# Shaping a nanobody against RraB

The starting design is a 114-residue nanobody that rests its loops on the strands of ribonuclease E inhibitor RraB from Alphaproteobacteria, between a helix and an acidic loop.

Target sequence: MSDETWDWAEQRRDTEFTYAELKKEAGIAPGTVITLDLQFLPAETDSDEEAFMKALSSFGYDVNRYEEDDTVEATVEGVPFTIEDIWVHEERTTKIALARGFAPDGWGFWDPNDDSDEDDADDE

Starting nanobody: QVQLVESGGGLVQAEGSLRLSCLVSGDIFFGRSMGWYRQAPGKQREFVARIFSYRYTRYADSVRGRFTISKDNSKKTLYLQMGSLQPEDTAVYYCRLYSRFDYWGQGTQVTVSS

Structure prediction before any mutation:
């Protein structure tokens, strides 16, 4: 799959939908600074995982690989929770992925000021 | 707080079907991949299925064509529809939410008798 044939409009619509749902359900204010996680899966028989991970790292992303299903995840801190600030990263990482046989599979985030994800598991 | 609670396990005869559920509490269900894993006695936990945020799915070879993973965002619930069950599918099944904290459920037992 190449950058030229990728349905950018569909991906943008999915991001706009996801943003609206997360804003409503999470109760997070627009512009809140978040940590953004972007996920990718191999989409071509000749995908090049090592080259993909290296390229993501060269752009400053923290890169993780899940051995169980070959997922590559790029993480970036300091992102304002707005559609445009998220899209900048999504578009950049998607171009890197498509050139190396990977396809984007969405994004998630967490609020670094929300302590509930770290040490409060025993309260439930 | 994010909590994952599996249900729907039990005893079933070979060739039978079960549907597992994983209820997610917390605000991060949207925008995250989720998956199912299983652990048979004396074996390491193994991947079963994953669903990504765009509804793409991936399956272990051993279950492809027999199991179907899905999400219902309105119910904050992940599902695993298991068909054509065999004794080798006997295991504790865990749901997983992929994040840097890597949340797991407590597991639900599936036992397939011959």

Numbering runs sequentially along each chain, without an antibody scheme. Binder R32, R50 and R96 form salt bridges with target D37, D69 and E68, respectively, while binder F30 leans on the helix. All structures and binding effects here are computed, not measured. Each variant is made from the best design so far, the parent.

## R50H/Y54S/R58D

Binder R50 bonds to target Q39, T71 and D69, binder Y54 packs against target D14, and binder R58 grazes the target. Does this variant gain or lose affinity?

It loses predicted affinity, and no reliable pose emerges. Shortening R50 and adding an acid near target D69 may both contribute.

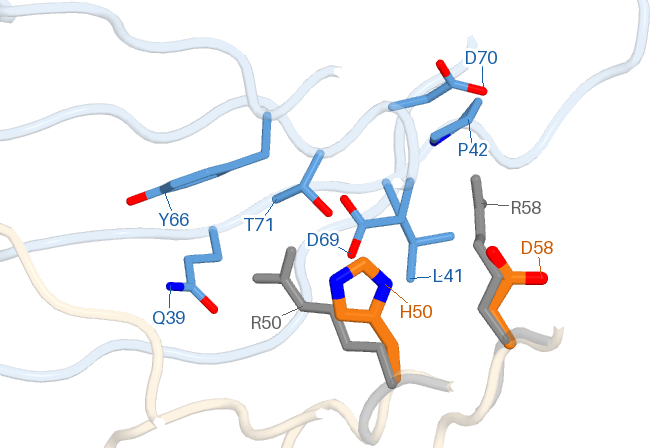
R50H and R58D overlaid on the parent's pose near target Q39, D69 and T71, with old side chains gray, new ones orange and target residues blue. Only one of the repeated predictions is pictured each time, with dashes for its possible hydrogen bonds; only those that persist from model to model count as bonds in the text.

## R96Y/R100N

Binder R96 touches target Y66 and pairs with E68, while binder R100 rests on target W110. Is binding worse or better without these arginines?

Worse, by prediction. The pose is uncertain, but removing two positive charges plausibly suits this acidic surface poorly.

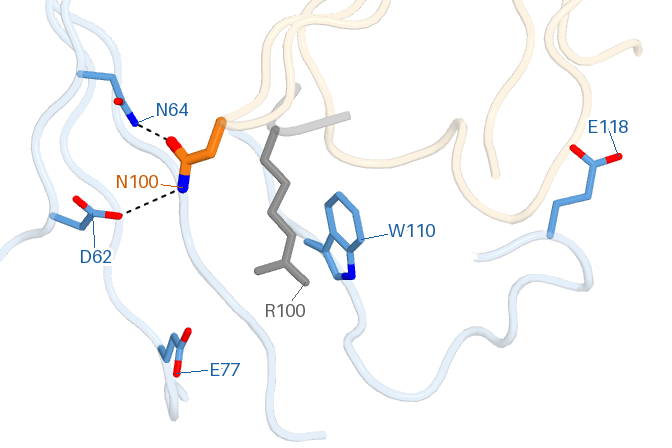
R100N with target D62, E77 and W110.

## Y54H/F101L

Binder Y54 meets target D14, and binder F101 meets target W110 and E118. Does replacing both reduce binding?

No, predicted binding holds, and the parent stays. H54 lies against target F17 and E21, while L101 has no lasting contact. Neither original ring seems essential at this stage.

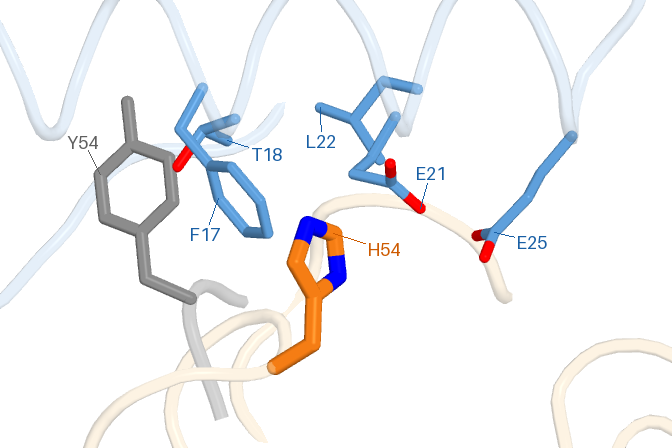
Y54H near target F17 and E21, with the parent overlaid on the new pose.

## R50I/R96N/Y98H

Binder R50, R96 and Y98 all bond to the target's acidic loop, at E68 or D69. Which way does binding move when all three change?

Downward: modelled binding deteriorates. No dependable pose remains, perhaps because both salt bridges to that loop are removed.

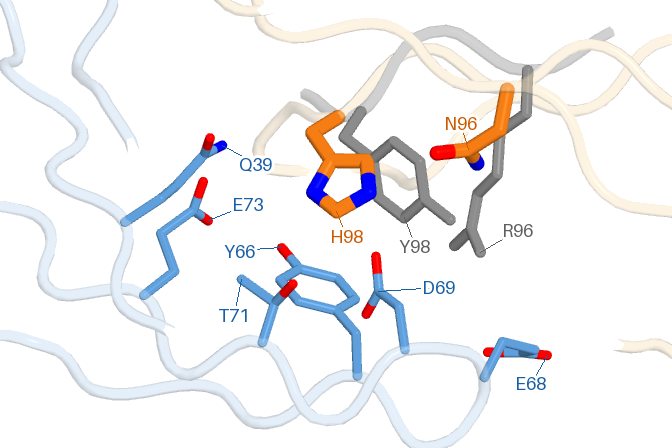
Y98H and R96N with target Y66, E68 and D69.

## F52Y/R100F

Binder F52 covers target L41 and D105, and binder R100 touches target W110. Is this variant weaker or stronger?

Weaker, in the prediction. Without a trustworthy pose, the added hydroxyl and the lost charge both remain suspects.

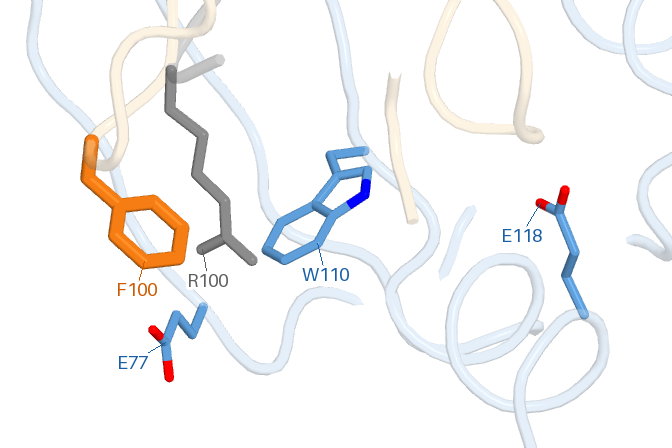
R100F with target E77, W110 and E118.

## G31D/Y54Q

Binder G31 brushes target T18, W107 and G108, while binder Y54 sits on target D14. Are these mutations a good or bad idea for binding?

A bad idea: predicted binding drops, and the pose is unresolved. Position 31 may have little room for a charged side chain.

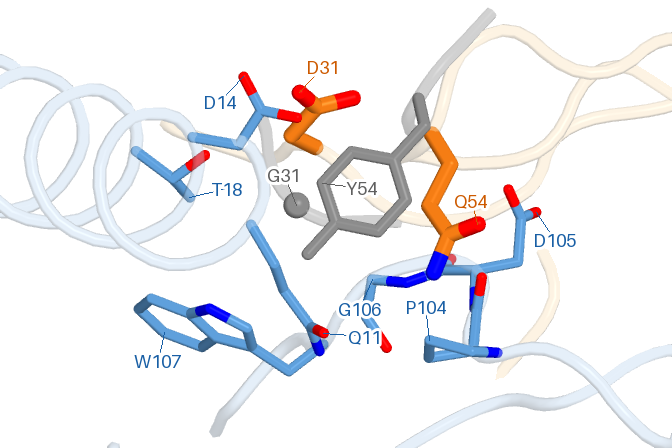
Y54Q and G31D overlaid on the parent's pose near target D14, T18 and W107.

## R58N/R100S

Binder R58 skims target L41, P42 and D69, and binder R100 contacts target W110. Do smaller, neutral residues gain or lose affinity here?

They lose predicted affinity. No clear pose explains why, though weaker electrostatic attraction is plausible.

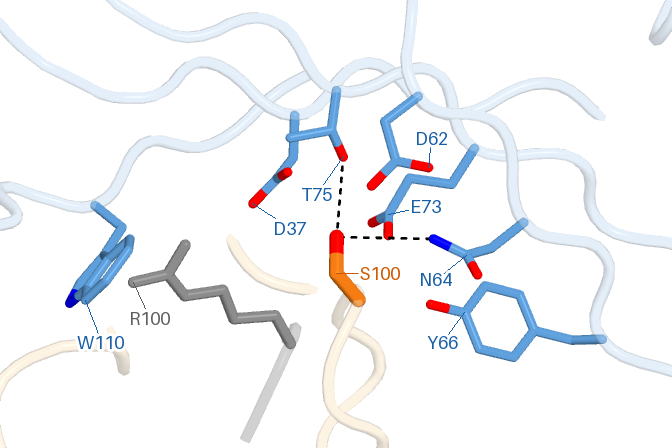
R100S with target N64, Y66, E73 and W110.

## R50T/Y98L/Y103N

Binder R50 and Y98 both engage target D69, and binder Y103 hydrogen-bonds to target D117. Is binding worse or better with these mutations?

It is computed to be worse, with no settled pose. Threonine's short reach and leucine's lack of a hydroxyl probably undo the bonds to target D69.

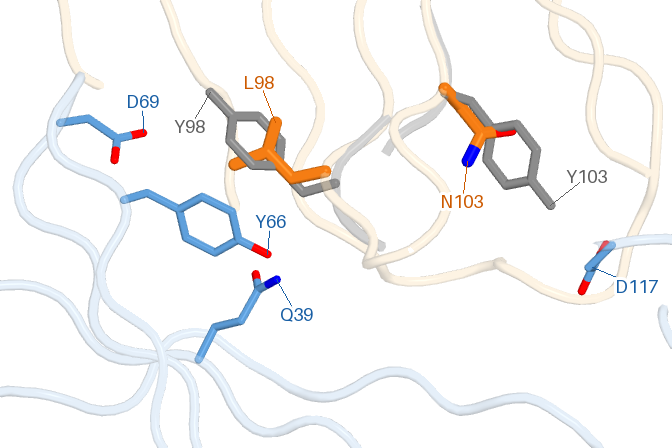
Y98L and Y103N overlaid on the parent's pose near target Y66, D69 and D117.

## F30Y/F52G/S99F

Binder F30 touches target L22 and E25, binder F52 covers target L41 and D105, and binder S99 grazes target Y66. Does this combination reduce binding?

No, it greatly increases predicted binding, and this variant becomes the parent. Y30 adds contacts with target A26 and F109, including a backbone hydrogen bond to the latter. F99 packs against target W110 and bonds through its backbone to Y66, while G52 hardly touches anything. Binder R32 trades its bond to target F109 for a salt bridge with E73. Relocating aromatic bulk may improve the fit, though no mutation earns sole credit.

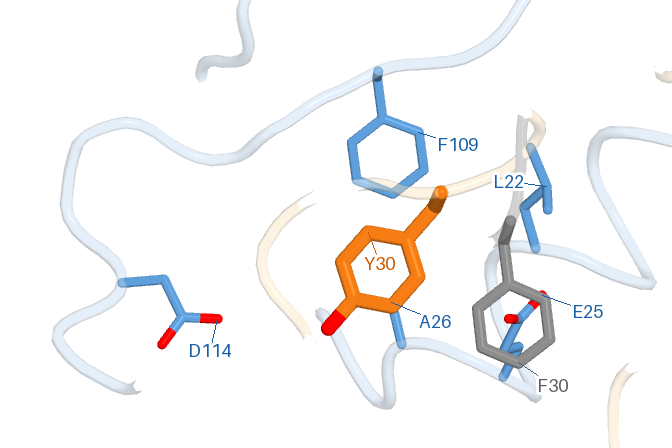
F30Y near target L22, E25, A26 and F109, with the previous parent overlaid on the new pose.

## Y98D/R100D

Binder Y98 now lies against target Y66, D69 and T71, and the backbone of binder R100 bonds to target Y66. Which way do two aspartates move binding?

Sharply downward, in the prediction. No convincing pose appears, consistent with repulsion from the target's own acids.

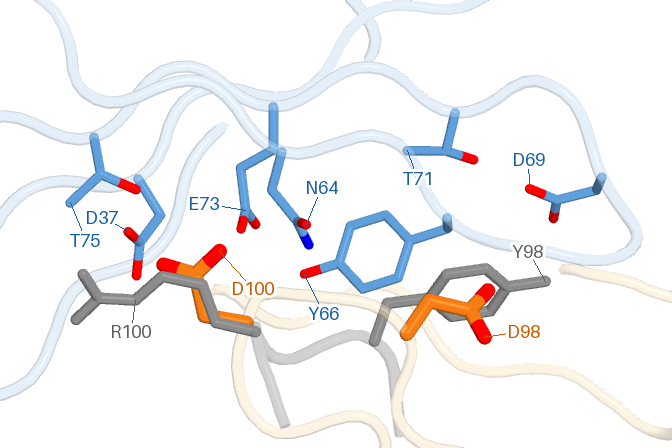
R100D and Y98D overlaid on the parent's pose near target Y66, D69 and E73.

## I28L/Y98E

Binder I28 touches target D114, while binder Y98 hydrogen-bonds to target D69. Weaker or stronger with both replaced?

Predicted binding is weaker. Neither new residue keeps a steady contact, and binder Y30 lets go of target F109. Glutamate probably makes a poor substitute for a ring beside the acidic loop.

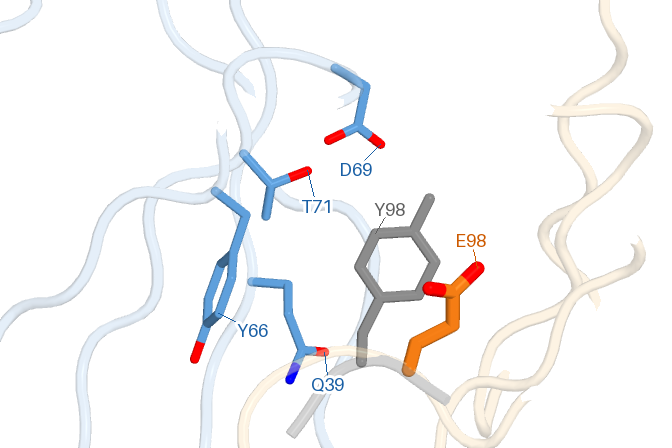
Y98E with target Y66, D69 and T71.

## R32A/S53G

Binder R32 forms salt bridges with target D37 and E73, and binder S53 bonds to the backbone of target W107. Is trimming both a good or bad idea?

A good idea: predicted affinity rises, and both mutations carry forward. A32 makes no stable contact, but G53 bonds backbone to backbone with target D105, and binder F99 reaches target D37. Closer seating may outweigh the lost salt bridges.

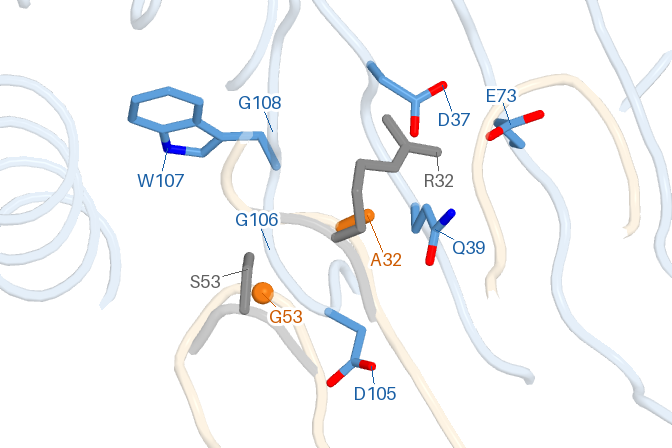
S53G and R32A with target D37, E73, D105 and W107.

## R50K/R100V/F101H

Binder R50 now pairs with target D69 and D105, and binder R100 with target D62 and E77. Binder F101 only brushes target Y66. Does changing all three reduce binding?

Yes, modelled binding falls steeply. K50 keeps target T71 and D105 but loses Q39, L41 and D69. V100 retains only the backbone bonds, and H101 remains marginal. Arginine's branched, charged tip probably serves more partners than either replacement can.

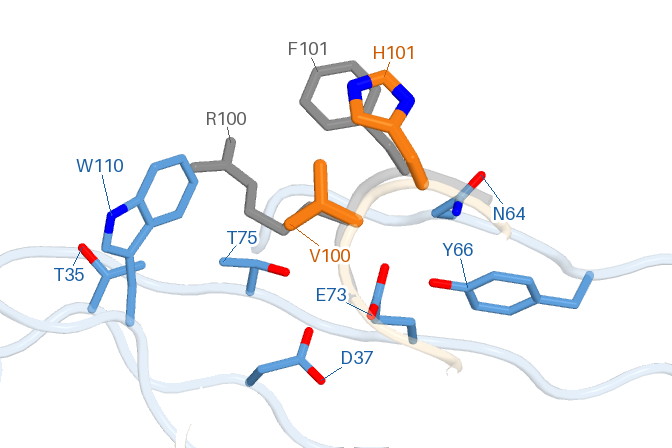
R100V and F101H with target N64, Y66 and E73.

## R55G/F101Y

Binder R55 lightly touches target F17, as binder F101 does target Y66. In which direction does binding shift?

Upward: predicted binding improves, making this the parent. G55 has no persistent contact, Y101 bonds through its backbone to target Y66, and binder Y56 settles against target D14. The gain may reflect loop adjustment, since the new hydroxyl has no evident target partner.

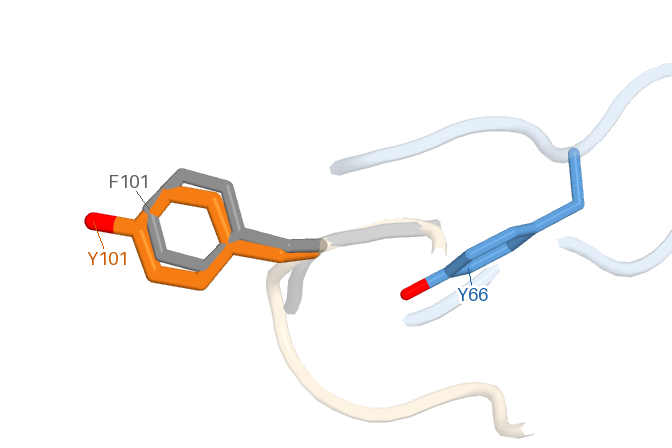
F101Y with target Y66.

## I28F/Y30A/R50T

Binder I28 grazes target F109 and W110. Binder Y30 spans the target's helix, F109 and D114, while binder R50 holds its polar network around target D69. Is this variant weaker or stronger?

Far weaker, by prediction. F28 gains packing against target W110, but A30 keeps only target F109 and T50 loses its hold entirely. One new contact apparently cannot replace two anchors.

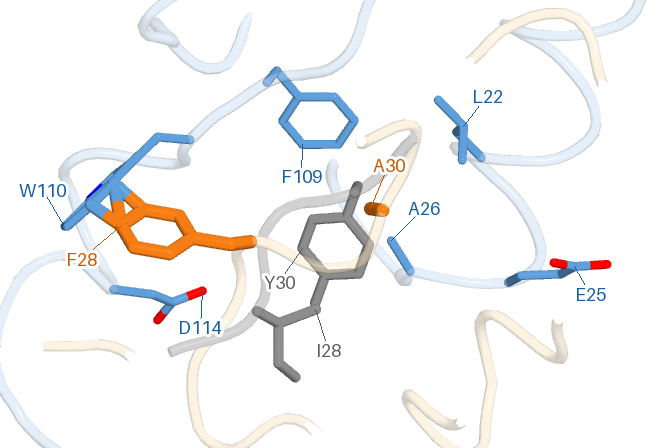
Y30A and I28F with target L22, F109 and W110.

## G53N/F99W

Binder G53 bonds to the backbone of target D105, and binder F99 nestles among target D37, F109 and W110. Is enlarging both a good or bad idea?

A bad idea: computed binding drops heavily. N53 shifts to target G106 and W107, W99 loses target F109, and binder R100 loses its bridge to target E77. The extra bulk may displace the loops.

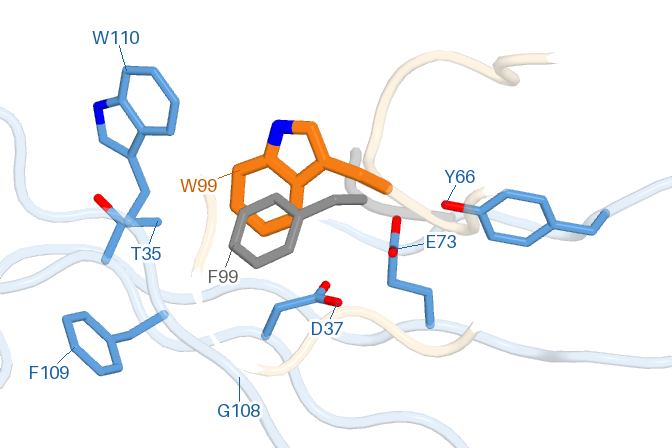
F99W with target D37, F109 and W110.

## Y30E/Y54T

Binder Y30 packs against target L22, E25, A26 and F109, and binder Y54 hydrogen-bonds to target Q11 and E90. Is affinity gained or lost without these rings?

Much predicted affinity is lost, leaving no credible pose. Reduced packing and a new acid near target E25 are likely causes.

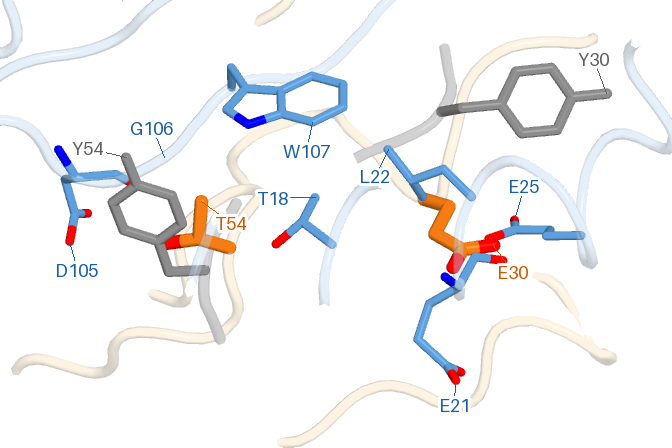
Y54T and Y30E overlaid on the parent's pose near target L22, E25 and D105.

## G31V/R96F

Binder G31 skims target L22, W107 and G108. Binder R96 rests on target Y66 and bonds to the backbone of E67. Is binding worse or better with hydrophobic replacements?

Much worse, as modelled. F96 keeps only target Y66, V31 grazes target F109, and binder Y37 and R45 lose their bonds to the acidic loop. A loosened grip there may explain the decline.

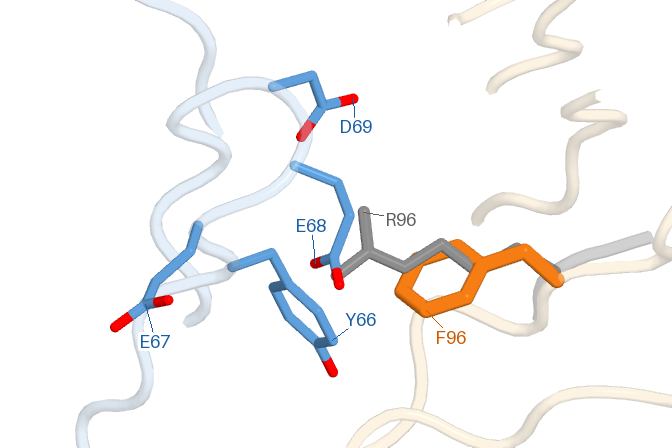
R96F with target Y66, E67, E68 and D69.

## S33L/Y54Q

Binder S33 hydrogen-bonds to target Q39, and binder Y54 to target Q11 and E90. Does this variant gain or lose affinity?

It loses a great deal of predicted affinity. L33 merely packs against target Q39, and Q54 moves toward target T15 and T18. Binder R50 also loses its bond to target Q39, suggesting that leucine crowds a polar junction.

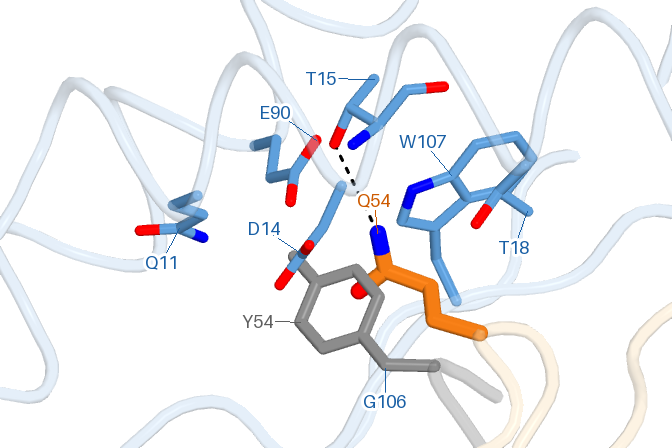
Y54Q with target Q11, T15, T18 and E90.

## What the target wants

The best design carries F30Y/R32A/F52G/S53G/R55G/S99F/F101Y. It is predicted to bind far better than the start, with a confidently modelled interface.

Final nanobody: QVQLVESGGGLVQAEGSLRLSCLVSGDIFYGASMGWYRQAPGKQREFVARIGGYGYTRYADSVRGRFTISKDNSKKTLYLQMGSLQPEDTAVYYCRLYFRYDYWGQGTQVTVSS

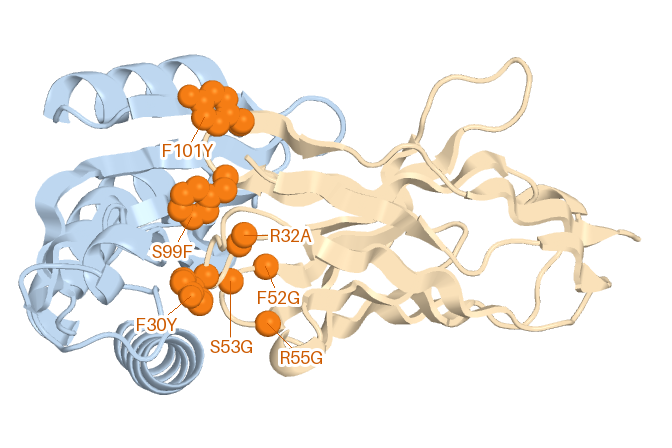
The final complex, with the target pale blue, the binder pale orange and the mutated side chains as orange spheres.

The predictions favor arginines at binder positions 50, 96 and 100, facing the target's acidic patches, and a small polar S33 beside target Q39. They also favor well-placed rings: binder Y30 between the helix and target F109, Y54 reaching target Q11 and E90, Y98 beside target Y66 and D69, and F99 against target F109 and W110.

Small residues at binder positions 31, 32, 52 and 53 appear to let those anchors settle, even at the cost of salt bridges. Because the mutations come in groups, these individual preferences remain inferences. Together, the predictions argue against crowding the small positions, shortening the anchors, or presenting new acids to this already acidic target.